# Side-chain replacements in a minibinder against a JAB domain-containing protein

The site on this gammaproteobacterial JAB domain-containing protein posed a problem of mixed chemistry. Its strands presented methionine, aromatic and branched aliphatic side chains, bordered by charged residues and exposed backbone. A binder had to cover the nonpolar surface without depriving the polar border of hydrogen-bonding partners.

Target sequence: QDKEREYFGAMFLTTQNQLIKFEIIHAGSLNSVDVHPRQIAKLALANNANAVILVHNHPSYSDEPSRADIAITARIKQALELISINTLDHLIVAGREVVSLAEQG

Starting sequence of the 88-residue minibinder: GLSEAEKRRKRRAFRRFARGKRKRFALLIADQLQEMGDHEDEPAPVERFNALGRREWAKMMVPINAWYAALVALGVYEPGNPDADDAQ

Here is the predicted structure of the unmutated complex.
Amino acid sequence: QDKEREYFGAMFLTTQNQLIKFEIIHAGSLNSVDVHPRQIAKLALANNANAVILVHNHPSYSDEPSRADIAITARIKQALELISINTLDHLIVAGREVVSLAEQG
Amino acid sequence: GLSEAEKRRKRRAFRRFARGKRKRFALLIADQLQEMGDHEDEPAPVERFNALGRREWAKMMVPINAWYAALVALGVYEPGNPDADDAQ
């Protein structure tokens, strides 16, 4: 099968922005409700992360961020801020192109 | 010292550089995840993926950290705040 698999993951980073671990939060077809900020916060604390970068693969989709992508990013950022963890970016991969939500604002 | 306009230009250039590196790293992750999906019954790919990823990330951060340190020395950034975007 040649189709790329969809995933939503997080890079957990130290206070010096070194990679601790990349974790898959959800694999397979993604609905906006499949990614829960609590789950990401739990994993961030388990990894002793001080920052995260979100990574989301859009197989067969446009590289344009959806309203759902923007909304879940904001929710995750808000949740992690309460425990002093920075969300540095959300990188959306579509084929060979990557869009940064932090770049677009 | 540098003007505020020059500082803004240097901050923009640095952020563009760092984002470009992070985007290229995201492509590396995507490639590795597609490879893992093809061999998901093999335990070594998961460990290899994370070990490779940490090594590649560390290599990527060397020039980013060096440039950031130079910009702090020039007064372009305050120490400890590399993630400040231009006023959006």

All structures and outcomes described here were computed, and none was checked by experiment.

In the starting design, the binder's first helix lay across target Met11, Phe22, Ile53, Leu91, Val93 and Val98, while its second helix met the target segment from Asn17 to Phe22. Each mutant was made from, and compared with, the running best, which was initially the starting design. All replacements were in the binder.

## Lysine 23 to phenylalanine

Changing lysine 23 to phenylalanine was predicted to weaken binding greatly. In the first helix, the lysine had rested against target Val98 and formed a salt bridge with Glu103. Phenylalanine cannot supply that charge pairing, a plausible cause of the loss, although the mutant could not be placed reliably on the target.

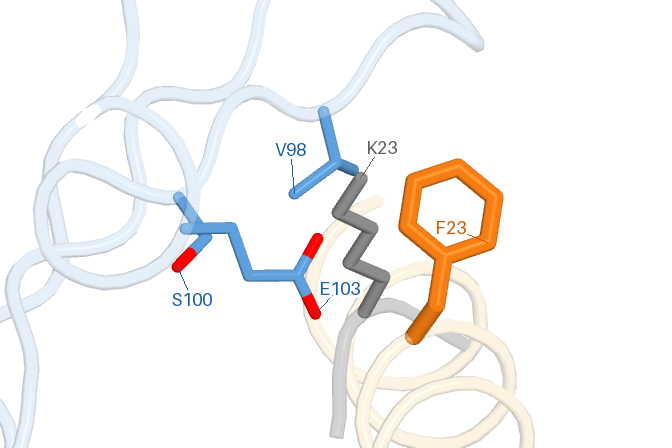
Lysine 23 to phenylalanine, with the old side chain in gray, the new in orange, and target Val98, Ser100 and Glu103 in blue. Each close-up shows one of several predicted models, with close polar atoms joined by dashes; some don't hold up in repeat predictions, and the text doesn't count them.

## Tryptophan 57 to histidine

The tryptophan 57 to histidine mutant ranked far worse. From the second helix, tryptophan had covered target Met11, Leu13, Gln18 and Leu19 and hydrogen-bonded to the Asn17 backbone. No dependable binding mode emerged for the mutant, perhaps because the smaller, more polar ring could not fill this patch.

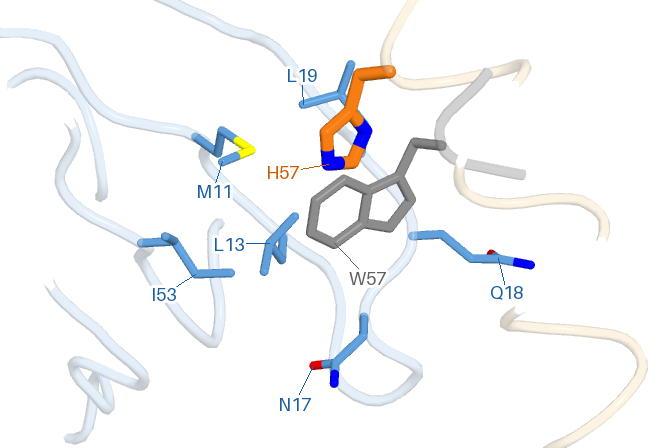
Tryptophan 57 to histidine, beside target Met11, Leu13, Asn17, Gln18 and Leu19.

## Leucine 33 to lysine

Leucine 33 to lysine left the ranking about the same and was not kept. This first-helix position retained contact with target Tyr7 and Ile24 but lost Phe22, while binder Ile29 lost target Met11. Lysine's methylene chain may have partly substituted for leucine.

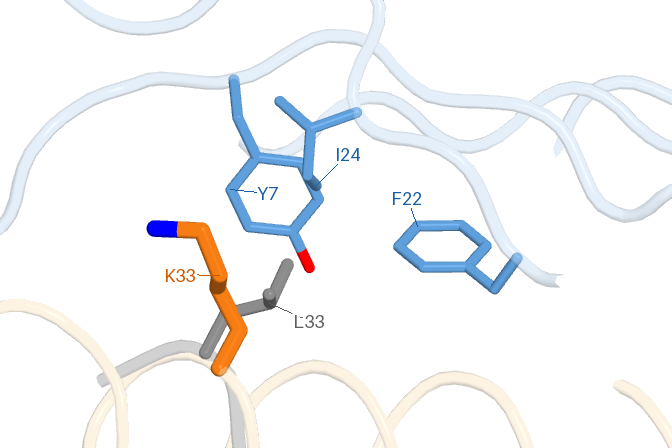
Leucine 33 to lysine, with target Tyr7, Phe22 and Ile24.

## Arginine 22 to leucine

Arginine 22 to leucine gave a predicted gain, and this mutant became the running best. Arginine in the first helix had touched target Ile53, whereas leucine reached both Ile53 and Leu91. A branched hydrocarbon probably suited these aliphatic partners better than a charged group that is costly to remove from water.

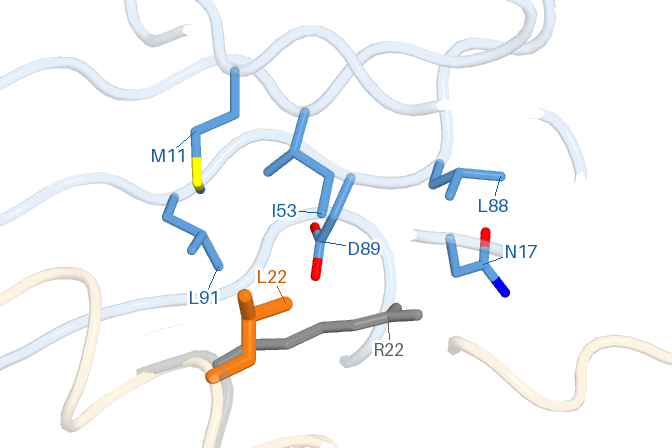
Arginine 22 to leucine, near target Ile53, Leu88, Asp89 and Leu91.

## Glutamate 40 to aspartate

Shortening glutamate 40 to aspartate was predicted to be tolerated, without advantage. The loop glutamate had only grazed target Arg5, so there was apparently little to lose. Aspartate found no lasting partner, and binder Ala26 lost contact with target Leu91.

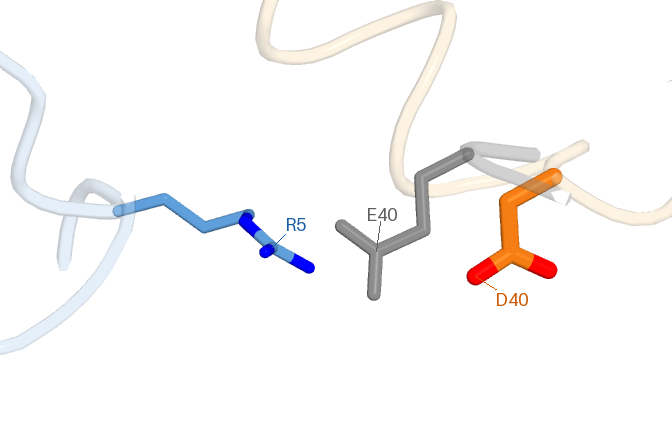
Glutamate 40 to aspartate, with target Arg5.

## Aspartate 31 to tyrosine

The aspartate 31 to tyrosine mutant came out about level with the running best and was set aside. A salt bridge from the first helix to target Arg96 disappeared, and tyrosine made no persistent contact instead. That charge pair therefore seemed dispensable.

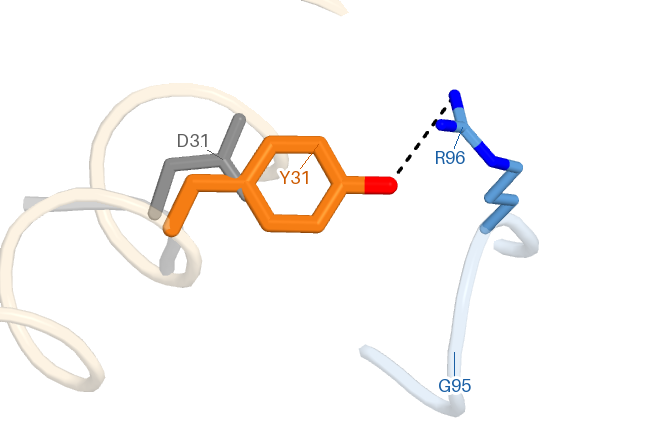
Aspartate 31 to tyrosine, beside target Gly95 and Arg96.

## Methionine 61 to glutamine and alanine 87 to serine

Together, methionine 61 to glutamine and alanine 87 to serine came out behind in the prediction. Position 61, in the second helix, merely brushed target Asn17 before and after, and loop position 87 had no stable partner in either form. The contacts did not explain the loss.

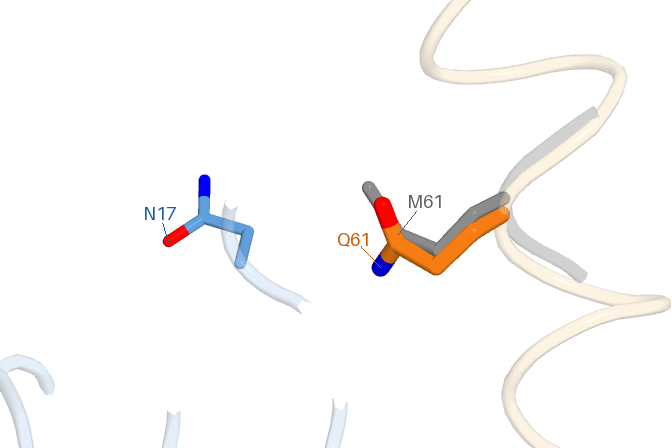
Methionine 61 to glutamine, with target Asn17.

## Alanine 87 to glutamate

Alanine 87 to glutamate made no appreciable difference to the ranking. Neither side chain engaged the target consistently. This tolerance hinted that position 61 lay behind the preceding loss, although serine 87 was never examined alone.

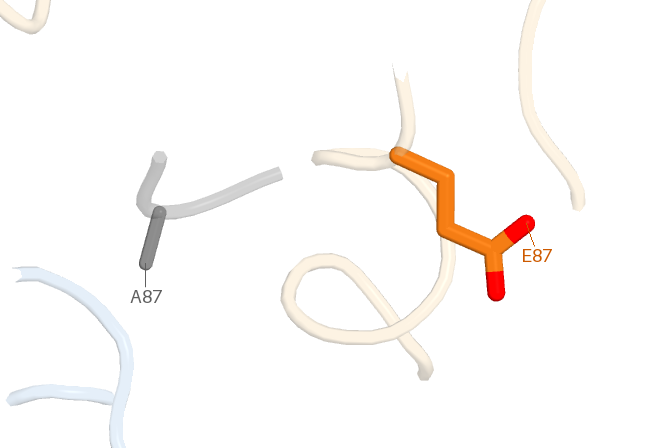
Alanine 87 to glutamate, with the old binder superposed on the new pose and no target residue near enough to draw.

## Asparagine 50 to threonine and tryptophan 57 to lysine

Combining asparagine 50 to threonine with tryptophan 57 to lysine produced a large predicted loss. In the second helix, asparagine had contacted target Lys21 and hydrogen-bonded to the Phe22 backbone, while tryptophan had covered the patch around target Leu13. The mutant's placement was uncertain. The resemblance to the histidine mutant suggested that removing tryptophan mattered, but threonine's share was unresolved.

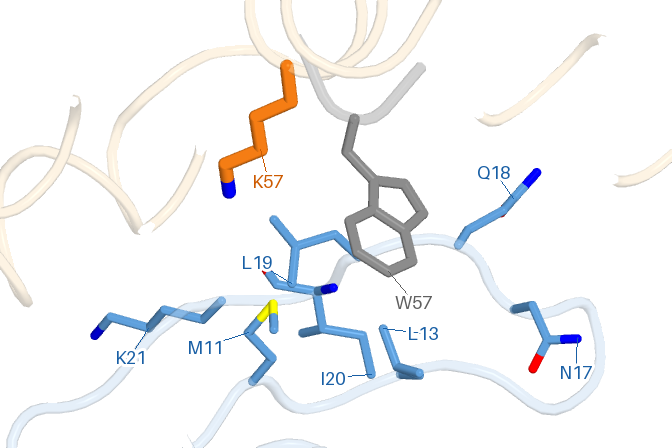
Tryptophan 57 to lysine, with the mutant superposed on the earlier design's pose near target Met11, Leu13 and Asn17 to Lys21.

## Aspartate 83 to leucine

Aspartate 83 to leucine was predicted to strengthen binding and was carried forward. The loop aspartate had scarcely reached target Asn86. Leucine settled against target Asn17 and Leu88, and binder Asn81 gained a hydrogen bond to that same Asn17. Nonpolar packing may have steadied the loop enough for its polar neighbor to engage.

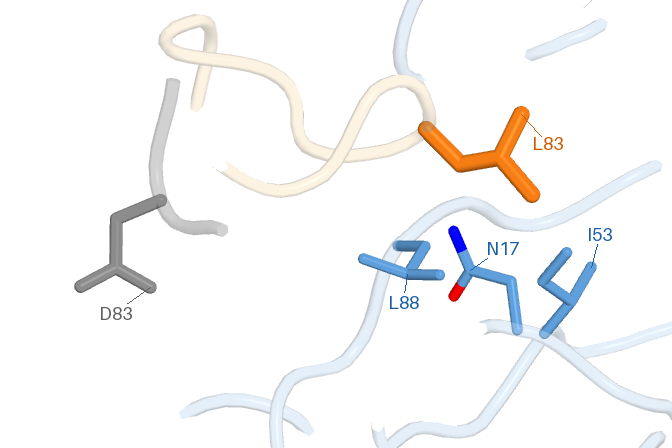
Aspartate 83 to leucine, with the old binder superposed on the new pose near target Asn17, Ile53 and Leu88.

## Alanine 30 to isoleucine and proline 45 to asparagine

The mutant carrying alanine 30 to isoleucine and proline 45 to asparagine ranked better, and both replacements entered the running best. In the first helix, alanine had only skimmed target Tyr7 and Val93, whereas isoleucine lay against Val55, Asn57 and Val93. The backbones of binder Leu33 and Gly37 gained hydrogen bonds to target Tyr7, and binder Gln34 bonded to the target Arg5 backbone. Meanwhile, binder Phe25 and Ile29 lost target Leu19 and Met11, respectively.

Position 45, in the second helix, had no steady partner before or after. Better filling of space by isoleucine was thus the likelier explanation, but neither replacement was isolated.

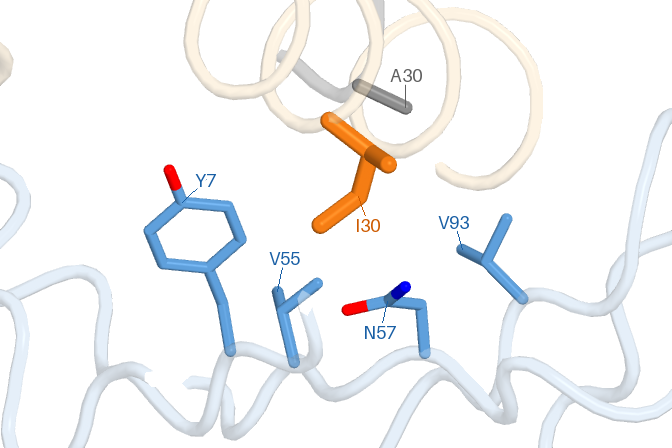
Alanine 30 to isoleucine, among target Tyr7, Val55, Asn57 and Val93.

## Alanine 26 to tyrosine

Alanine 26 to tyrosine was predicted to be damaging. This first-helix alanine had touched target Leu91, and tyrosine added Phe22, Val55, His56 and Val93. However, binder Ile30, one helical turn away, lost both valines. The ring appeared to compete for surface that was already well occupied.

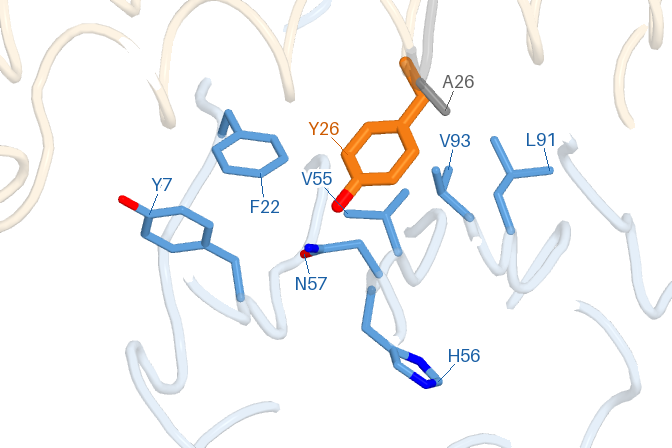
Alanine 26 to tyrosine, among target Phe22, Val55, His56, Leu91 and Val93.

## Leucine 27 to arginine and glutamate 40 to tyrosine

Pairing leucine 27 to arginine with glutamate 40 to tyrosine was neutral in the prediction, and neither was kept. Arginine, in the first helix, retained target Arg96, lost Val98 and hydrogen-bonded to the Gly95 backbone. Binder Glu40 by now formed a salt bridge with target Arg5 and touched Tyr7 and Ile24; tyrosine lay against these and Ala27, while binder Asp38 took over the bridge. Binder Asp31 lost its own salt bridge, and Leu33 and Gly37 their hydrogen bonds to target Tyr7. Gains and losses may have cancelled.

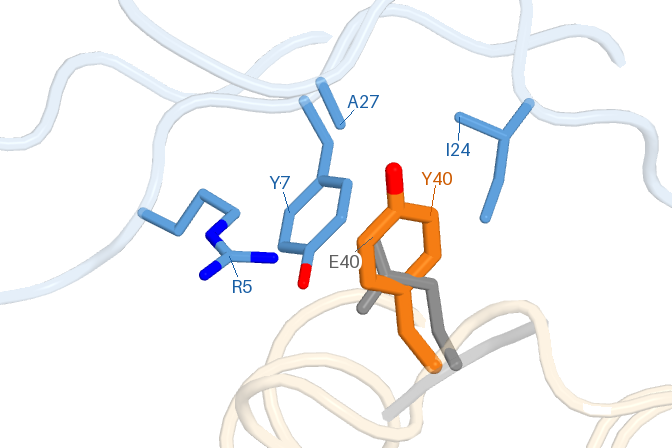
Glutamate 40 to tyrosine, with target Arg5, Tyr7, Ile24 and Ala27.

## Lysine 23 to asparagine and alanine 26 to tryptophan

Lysine 23 to asparagine, together with alanine 26 to tryptophan, ranked worse. Asparagine kept target Val98 but lost the salt bridge to Glu103, which paired with binder Arg19 instead. Tryptophan spread beyond target Leu91 to Met11, Phe22, Ile53 and Val55, while binder Leu22 and Ile30 lost target Ile53 and Val55, respectively. Crowding again seemed plausible, although the missing lysine could also have contributed.

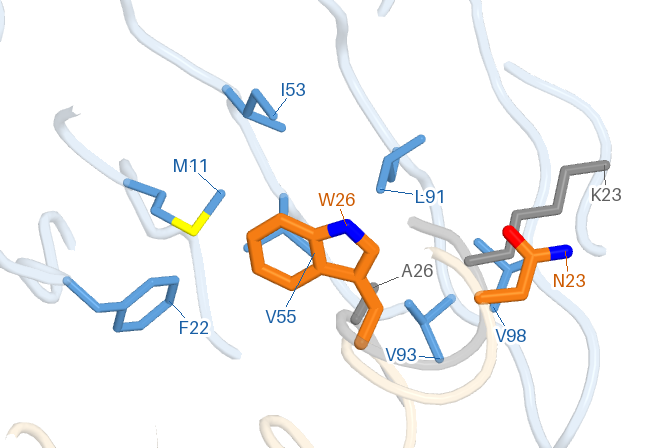
Alanine 26 to tryptophan and lysine 23 to asparagine, near target Met11, Phe22, Ile53, Val55, Leu91 and Val98.

## Leucine 27 to arginine

On its own, leucine 27 to arginine ranked alongside the running best without displacing it. Leucine's contacts with target Arg96 and Val98 gave way to packing against Val93, a salt bridge with Glu4 and a hydrogen bond to the Gly95 backbone. Binder Asp31 lost its bridge to target Arg96 and sat near the like-charged Glu4, possibly offsetting any benefit.

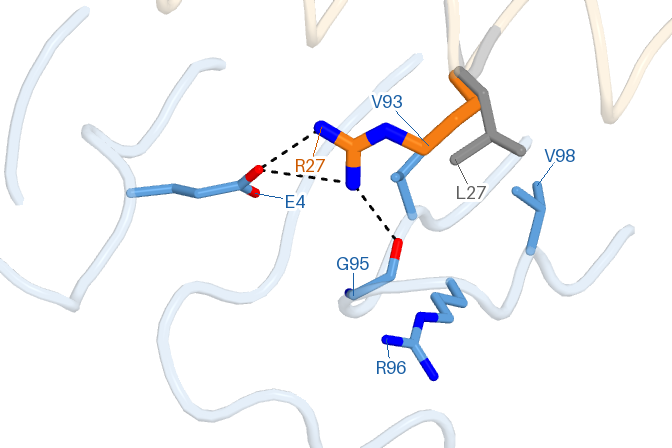
Leucine 27 to arginine, with target Glu4, Val93, Gly95, Arg96 and Val98.

## Isoleucine 29 to leucine

Isoleucine 29 to leucine brought neither a predicted gain nor a loss. Leucine kept target Phe22 and added Met11, and its first-helix neighbor Phe25 regained target Leu19. Either isomer seemed adequate for this nonpolar surface, and isoleucine stayed.

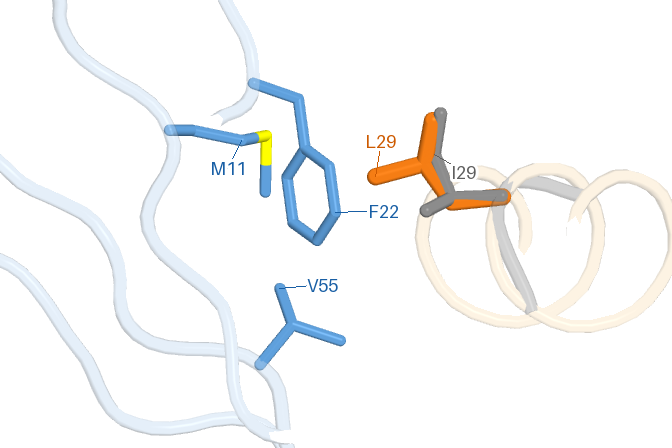
Isoleucine 29 to leucine, beside target Met11, Phe22 and Val55.

## Leucine 27 to lysine and leucine 83 to alanine

Leucine 27 to lysine and leucine 83 to alanine were jointly predicted to weaken binding. Lysine exchanged packing against target Arg96 and Val98 for a hydrogen bond to the Gly95 backbone, and binder Asp31 lost its salt bridge. Alanine lost target Leu88 and hardly reached Asn17, whose hydrogen bond with binder Asn81 vanished. Since arginine had been tolerated at position 27, the shortened loop side chain was the more probable cause, though it was not isolated.

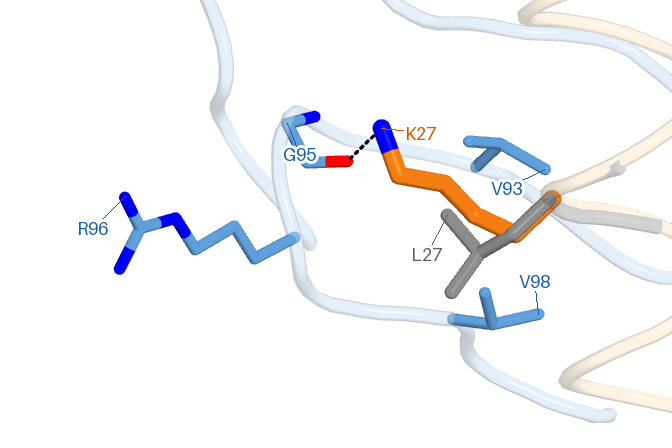
Leucine 27 to lysine, near target Val93, Gly95, Arg96 and Val98.

## Phenylalanine 25 to tyrosine

With phenylalanine 25 changed to tyrosine, the ranking was essentially unaltered. Both rings contacted target Met11 from the first helix, although binder Trp57 lost that methionine in the mutant. The hydroxyl found no evident partner, and phenylalanine was retained.

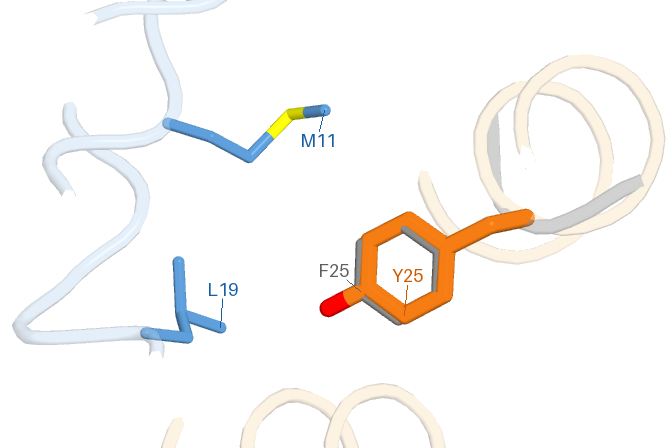
Phenylalanine 25 to tyrosine, with target Met11 and Leu19.

## The final design and the preferences of the site

The best design overall combined arginine 22 to leucine, alanine 30 to isoleucine, proline 45 to asparagine and aspartate 83 to leucine. It ranked far better than the start, and its interface was predicted with confidence.

Final sequence: GLSEAEKRRKRRAFRRFARGKLKRFALLIIDQLQEMGDHEDEPANVERFNALGRREWAKMMVPINAWYAALVALGVYEPGNPLADDAQ

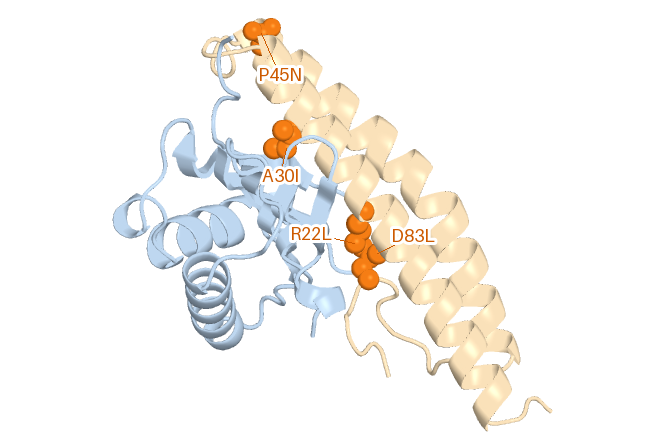
The final complex, with the target in pale blue, the binder in pale orange and side chains differing from the start as orange spheres.

The predictions favored aliphatic side chains fitted to the target's nonpolar surface: binder Leu22 against target Ile53, binder Leu83 against target Leu88 and, with less certain credit, binder Ile30 against target Val55 and Val93. They also favored keeping the large ring of binder Trp57 over target Met11 and Leu13, and the positive charge of binder Lys23 opposite target Glu103. Binder positions 25, 27, 29, 31, 33 and 40 took part in the interface but each tolerated an alternative.

The models disfavored removing Trp57 or Lys23, placing aspartate or probably alanine at binder position 83, and introducing a bulky ring in place of the small Ala26. Additional contacts offered no predicted advantage when they came at the expense of a neighbor's packing.